Designing a small helical binder for the protease Prp

Our target is Prp, the ribosomal processing cysteine protease, from Thermicanus. The site we will be looking at is a largely helical surface, where leucines, small side chains and a scattering of polar groups lie side by side.

Here is the target sequence: MVTVKVYRREEGKIAEIEIEGHAGYAPSGQDLVCAGISAVTIGMANAIHQLLGVDPVRRMWKSGFLHFHLPEGITADVEGKIHLLLEAMLLSLRSMEESYGKYIRVIEEMSER

And here is the starting design: SEEEAEERLLERVVNILVGASEKFMSLVEEFEESDEVDEESVEEVADNGVEIFEEAFDEIVEILKEEEEEEEES

The two are predicted to dock like this:
Amino acid sequence: MVTVKVYRREEGKIAEIEIEGHAGYAPSGQDLVCAGISAVTIGMANAIHQLLGVDPVRRMWKSGFLHFHLPEGITADVEGKIHLLLEAMLLSLRSMEESYGKYIRVIEEMSER
Amino acid sequence: SEEEAEERLLERVVNILVGASEKFMSLVEEFEESDEVDEESVEEVADNGVEIFEEAFDEIVEILKEEEEEEEES
């Protein structure tokens, strides 16, 4: 199962997204869902970098852990575009969750109490 | 208005990504209905799926570049 944890600030804007359990086990159907999640998330990271000149990935673990964050020192215009793109990415992942809920789960979390 | 333009832009981006996800899930379904079930066939289907999303993101980048150019020309 792949878990997508969404951390939002108090104003509701995405602060971080953590994606875990991305690959390395199980039935062929789960392997294909994992490939689709990789394509969406890595593709979005590459698109943000290509379009905005910003790397939204803080750290990638060797076992398919991916961590999105909002980089420091970006303009409000760039930040607004990143928020829009990350929300679109989440909607795509929720669409996958609807079809393959055994293999992917999207969880909203608070980044702080 | 700017609000209408932003809503149309968001809708276009969402439609492209959700559409790509639907195409990929259809590809997975077709594979599961086929007789070929081995690791090489799974990797080939996964590679084809990655191409679907790469094309989707290329389209999104083009759309966002077009919107910026139109704003500058006004």

This minibinder has 74 residues, arranged as two helices joined by a loop, and at the outset it cannot be placed on Prp with any confidence. Every structure and every effect on binding here is predicted from computed interfaces, and none is measured. A script picks the replacements and makes each mutant from the best design so far, which I will call the template. The replacements are always in the binder.

Mutant 1. S21L has essentially no effect on predicted binding. It trades a small hydroxyl side chain in the first helix for a larger, greasy one. Neither version settles reliably on the target, so we have no contacts to compare, and the starting design remains the template.

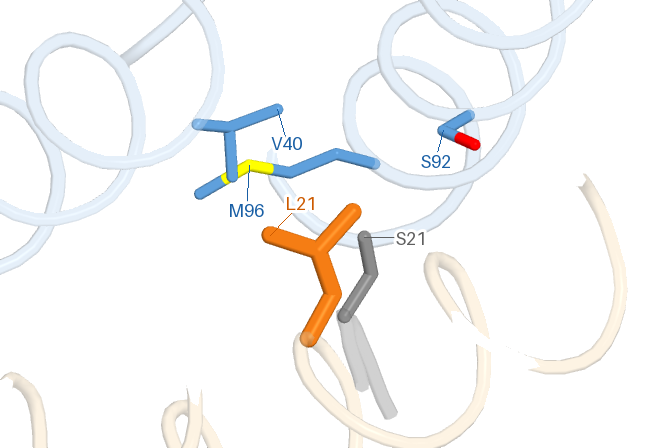
S21L is shown with target residues V40, S92 and M96, with the old side chain in gray, the new one in orange and the target's residues in blue. Only one of the repeated predictions is pictured each time, with dashes for its possible hydrogen bonds; a bond that most other predictions lack is treated as absent in the text.

Mutant 2. M25L with E32H is predicted to render the binder less potent at binding the target. Both lie in the first helix, where a flexible methionine becomes a branched leucine and an acid gives way to an imidazole ring. With the placement still uncertain and two changes made at once, we cannot say which is responsible. We keep neither.

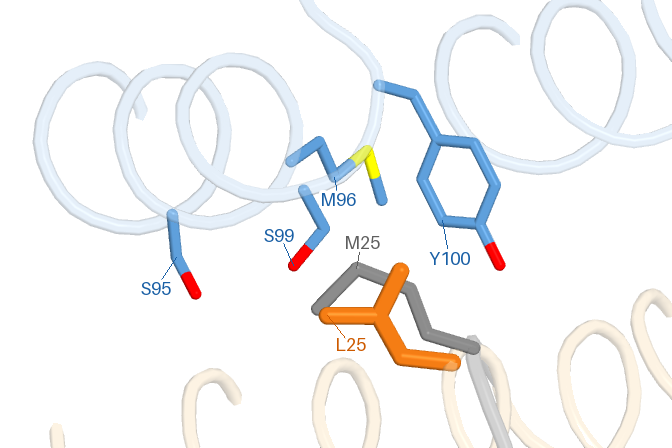
M25L is shown with target residues S95, M96, S99 and Y100.

Mutant 3. The computed outcome of V37S with F57H for engagement of the target is a loss. One replacement is in the loop and the other in the second helix, and each makes a hydrophobic position more polar. Losing nonpolar surface may be the trouble, but there is no dependable complex to check that against. The template is unchanged.

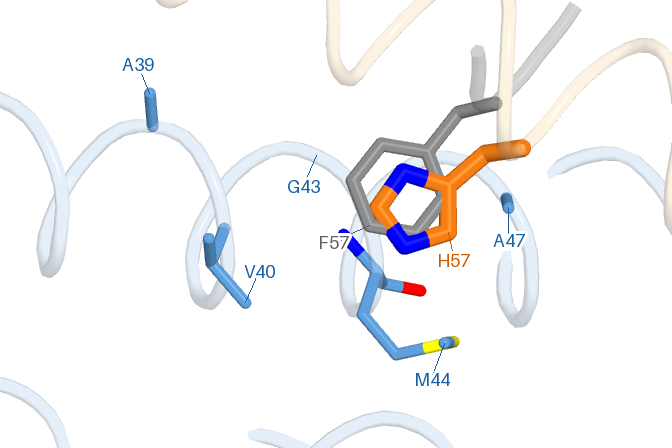
F57H appears alongside target residues A39, V40, G43, M44 and A47.

Mutant 4. F57V weakens predicted binding. This time position 57 changes alone, and it stays hydrophobic while becoming smaller. We still lack trustworthy contacts, but we can infer that the size or shape of the phenyl ring matters, and valine's poorer fit to a helical backbone may add to the cost. The phenylalanine stays.

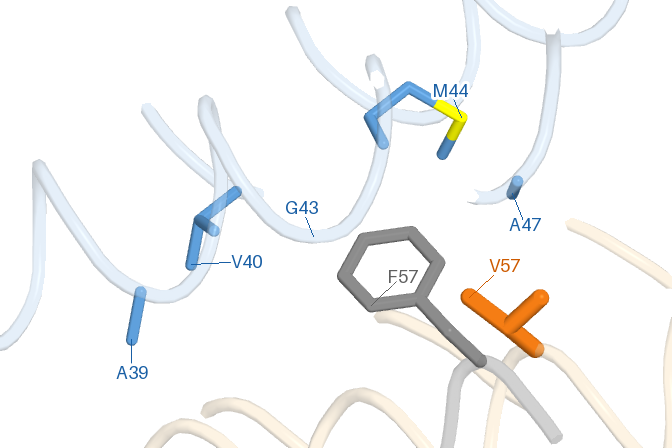
F57V appears alongside target residues A39, V40, G43, M44 and A47.

Mutant 5. L10Y leaves the binder, by prediction, neither more nor less potent at binding the target. A leucine in the first helix becomes an aromatic ring tipped with a hydroxyl. The binder's position on Prp is unresolved both before and after, and we continue with the starting design.

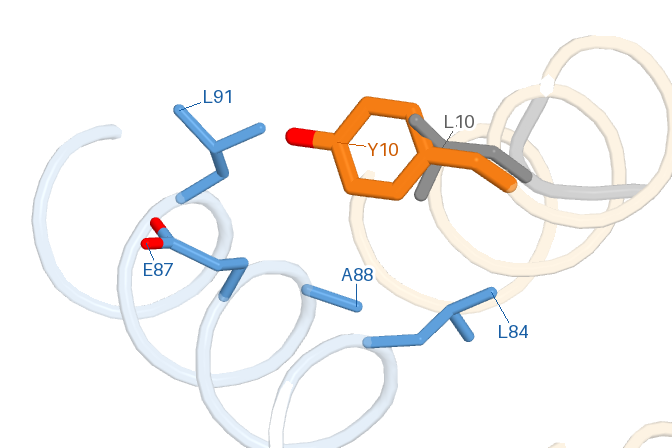
L10Y is drawn with target residues L84, E87, A88 and L91.

Mutant 6. The outcome of E68Q for modelled engagement is no real change. The replacement removes a negative charge late in the second helix while preserving the side chain's shape. Again there is no reliable interface to interpret, and the template stands.

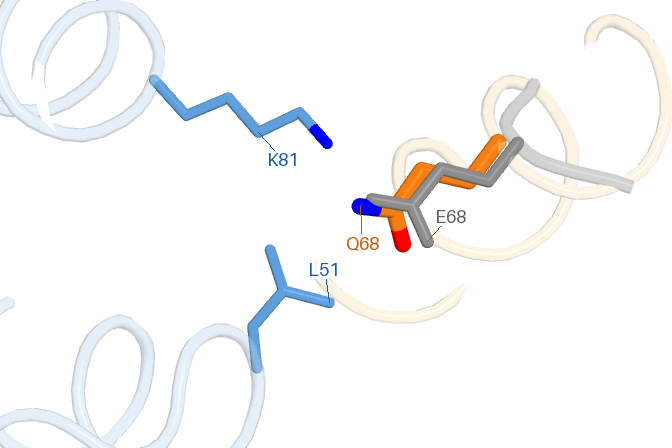
E68Q is drawn with target residues L51 and K81.

Mutant 7. L64M greatly improves predicted binding. With leucine at this position in the second helix, the binder has no convincing placement. With methionine it has one, and the new side chain nestles against the target's L51, K81 and L85. Notice how modest the chemistry is: the two residues are similar in size and both hydrophobic. Methionine, however, is longer, unbranched and more flexible, so it plausibly reaches between the two leucines and the lysine's carbon chain where a forked side chain fits less well. This mutant becomes the template.

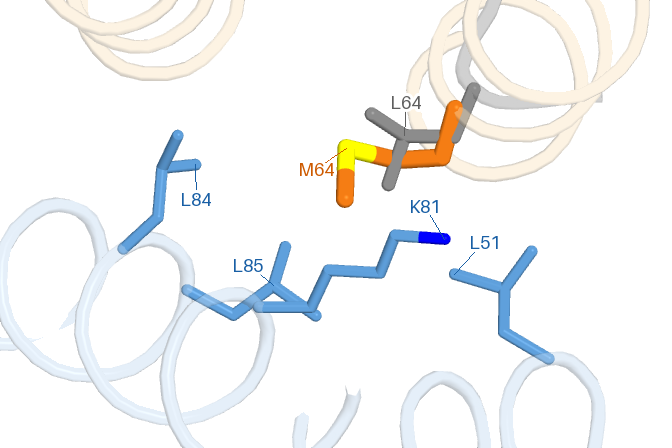
L64M is shown among target residues L51, K81, L84 and L85.

Mutant 8. K65R is expected to render the binder more potent at binding the target. The lysine, next door to our new methionine, only grazes the target's Q50 and L51. The arginine makes a hydrogen bond to the backbone of Q50 and rests against L51. Its longer reach and flat guanidinium group probably let it do both jobs together, donating to a backbone oxygen while covering a nonpolar side chain. We carry K65R forward.

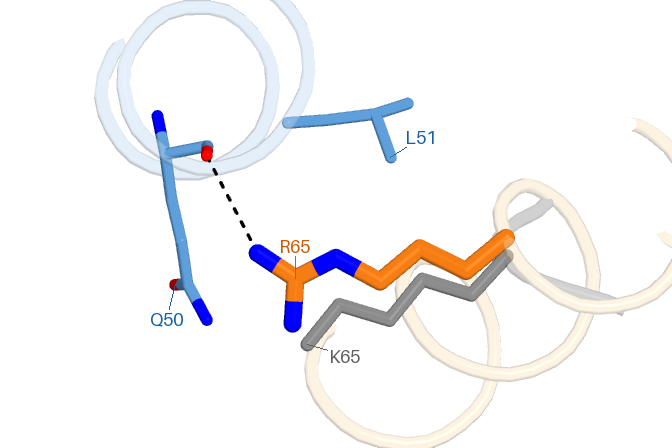
K65R is shown with target residues Q50 and L51.

Mutant 9. The predicted outcome of L9F with R65N is a large loss of engagement. In the template, the binder's L9 in the first helix lies against the target's L84, while R65 engages Q50 and L51 of Prp. In the mutant, the whole complex becomes uncertain again. Asparagine may be too short to stand in for arginine, or phenylalanine may crowd L84, and this pair cannot tell us which. Both are discarded.

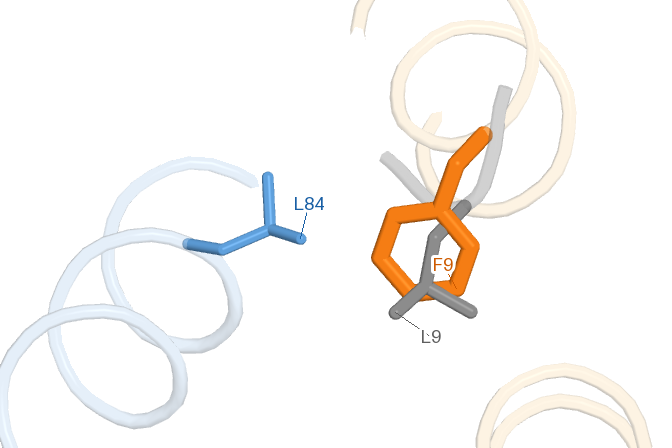
L9F is shown beside target residue L84.

Mutant 10. E68M improves computed binding. The glutamate makes only glancing contact with the target's K81, whereas the methionine packs against both K81 and L52. The binder's E71 also gains a salt bridge to K81. Remember that a lysine offers a hydrocarbon stem as well as a charged tip, and the binder now seems to have a partner for each. Glutamine here made no difference, though on an earlier template, which suggests that the added nonpolar contact matters more than removing the charge. E68M joins the template.

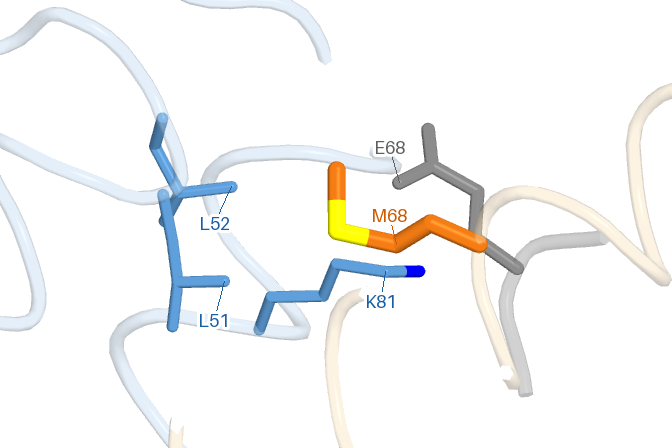
E68M appears with target residues L51, L52 and K81.

Mutant 11. V13I renders the binder about equally potent in the prediction. The valine, in the first helix, touches the target's L84 and A88, and the isoleucine keeps only the contact with A88. An extra carbon is apparently tolerated here without buying anything, so we stay with valine.

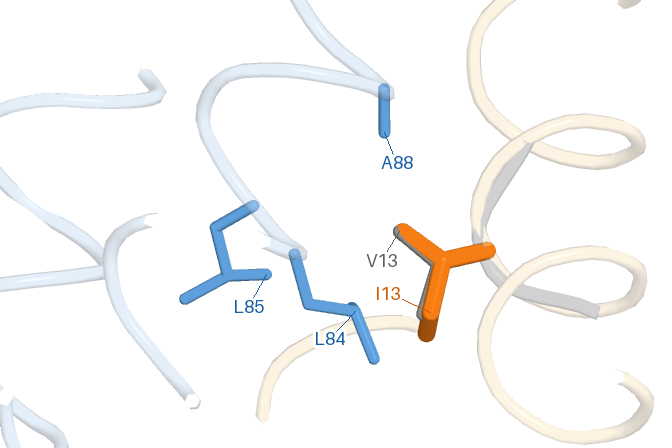
V13I appears with target residues L84, L85 and A88.

Mutant 12. For E22N with V28A, both in the first helix, the modelled outcome is a large loss. Position 22 goes from brushing the target's S95 to forming a hydrogen bond with it, and the binder's E32 picks up a contact with the target's G29. But V28 sits against both L32 and Y100 of Prp, and alanine reaches only L32. The lost packing on that tyrosine is a plausible cause, although the two replacements are not tested separately. A new hydrogen bond clearly does not guarantee a better design, and we keep the template.

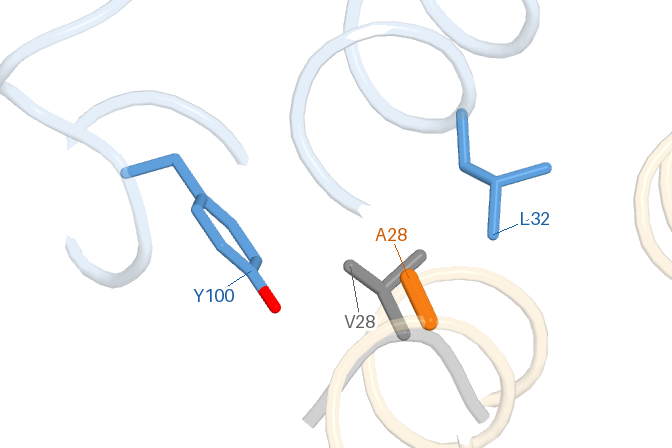
V28A is drawn with target residues L32 and Y100.

Mutant 13. E6S has no appreciable effect on predicted binding. Glutamate and serine alike only skim the target's L84 from the beginning of the first helix, as you might expect of a position on the rim. Elsewhere the binder's M25 loses contact with the target's S99, at no evident cost. The replacement is not kept.

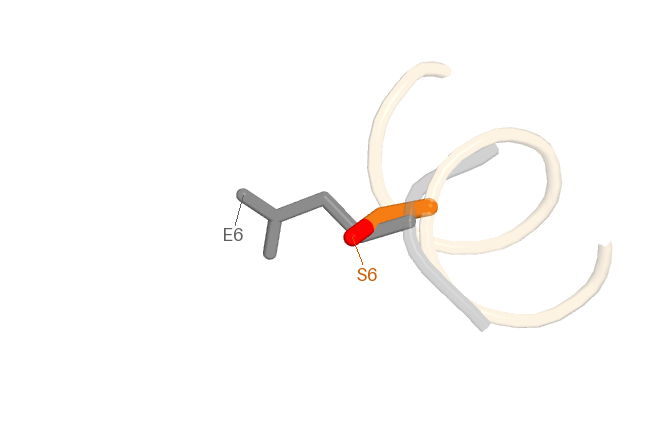
E6S is shown with no target residue near enough to be drawn.

Mutant 14. L10Y with V42R is predicted to make the binder more potent at binding the target. The leucine at position 10 touches the target's L84, and the tyrosine holds that contact while extending to E87. At position 42, in the second helix, arginine leans on the target's L32 just as valine does. The contact between the binder's M25 and the target's S99 drops away here too. It is tempting to credit the tyrosine's broader surface, but L10Y alone was neutral in the starting design, and neither replacement is isolated on this template. They go forward as a pair.

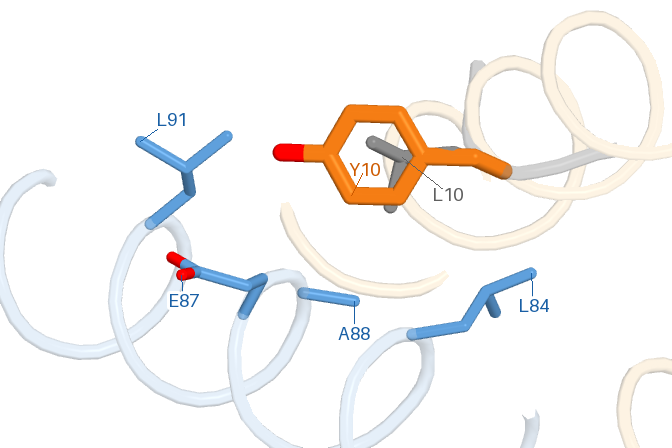
L10Y is shown with target residues L84, E87, A88 and L91.

Mutant 15. The outcome of M68D for predicted engagement is a loss. The aspartate gives up methionine's packing on the target's L52 and K81 and forms a salt bridge with K81 instead. However, the binder's E71 loses its own bridge to that lysine, and the new negative charge sits close to the target's D77. So we probably just swap one ion pair for another, while paying in lost packing and charge repulsion. A new contact between the binder's L17 and the target's M89 does not make up the difference. Methionine stays.

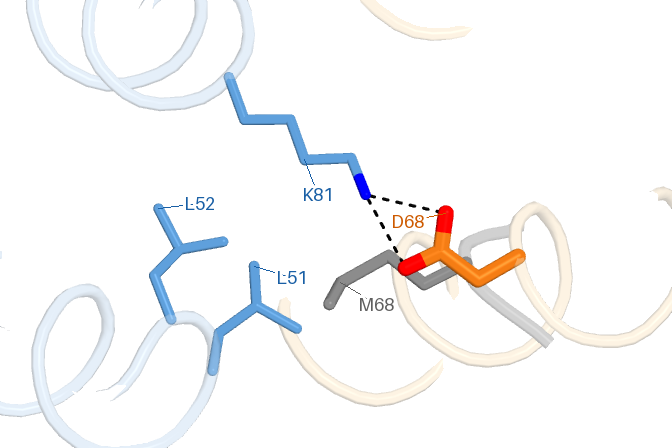
M68D is shown with target residues L51, L52 and K81.

Mutant 16. E22S with M64A sharply weakens computed binding. Serine at position 22, like glutamate, hardly meets the target's S95. Alanine at position 64 retains the target's L51 but no longer reaches K81 or L85. The first helix also seems to shift: the binder's V13 leaves the target's L84 for L85 and A88, and its E2 comes close to the like-charged D77 of Prp. Given what L64M does alone, shortening the methionine is the likelier cause, though we cannot exclude a contribution from position 22. Neither replacement is kept.

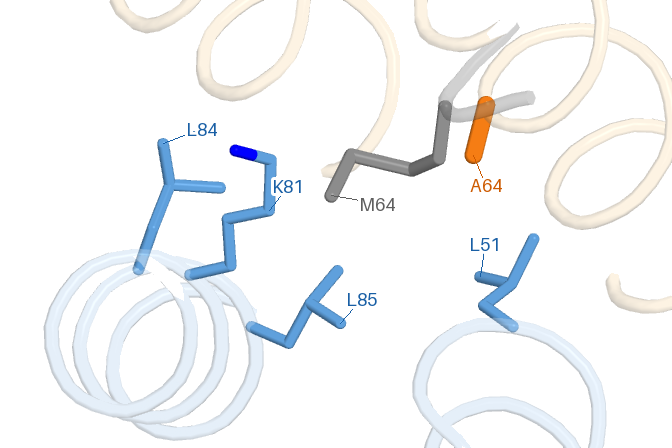
M64A is shown among target residues L51, K81, L84 and L85.

The best design overall is therefore mutant 14, which carries L10Y, V42R, L64M, K65R and E68M. It is predicted to bind far better than the starting design, and its interface is modelled with confidence.

Here is its sequence: SEEEAEERLYERVVNILVGASEKFMSLVEEFEESDEVDEESREEVADNGVEIFEEAFDEIVEIMREEMEEEEES

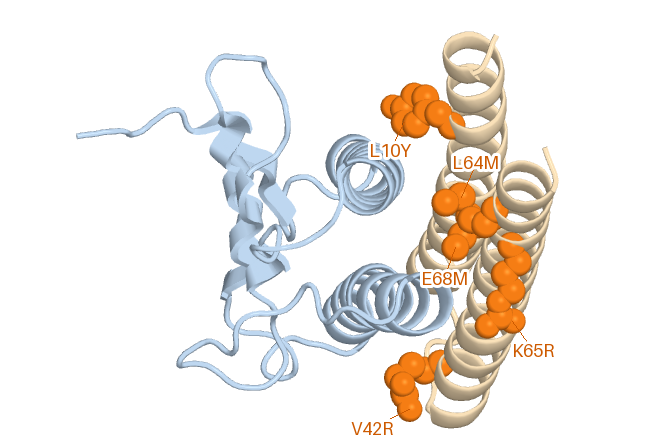
The whole final complex is shown with the target in pale blue, the binder in pale orange and the side chains that differ from the start as orange spheres.

So what does Prp want from a binder? The predictions favor a long, mostly hydrophobic face built from both helices. Along the first, the binder's L9, Y10 and V13 gather around the target's L84, while V14, L17 and V18 cover the target's A88, L91 and S92. A small polar residue, the binder's S21, hydrogen-bonds to that same S92. Further on, the binder's F24, M25, V28 and F31, with R42 and V45 from the second helix, cover the target's L32, M96 and Y100. The binder's F53 and F57 lay their rings on the target's helix from A39 to M44, and phenylalanine is preferred to valine at position 57.

The clearest evidence concerns the far end of the second helix. There the predictions favor long, flexible, nonpolar side chains at positions 64 and 68, methionine in both cases, against the target's L51, L52, K81 and L85. The binder's E71 supplies a countercharge for K81. They also favor arginine at position 65, which still rests on the target's L51 in the final model, although its hydrogen bond to Q50 is no longer seen.

What the predictions disfavor is aspartate at position 68, near the target's D77, and, judging from paired replacements, shorter side chains at positions 28, 64 and 65. On this surface they favor keeping well-fitted nonpolar packing over trading it for a new hydrogen bond or salt bridge.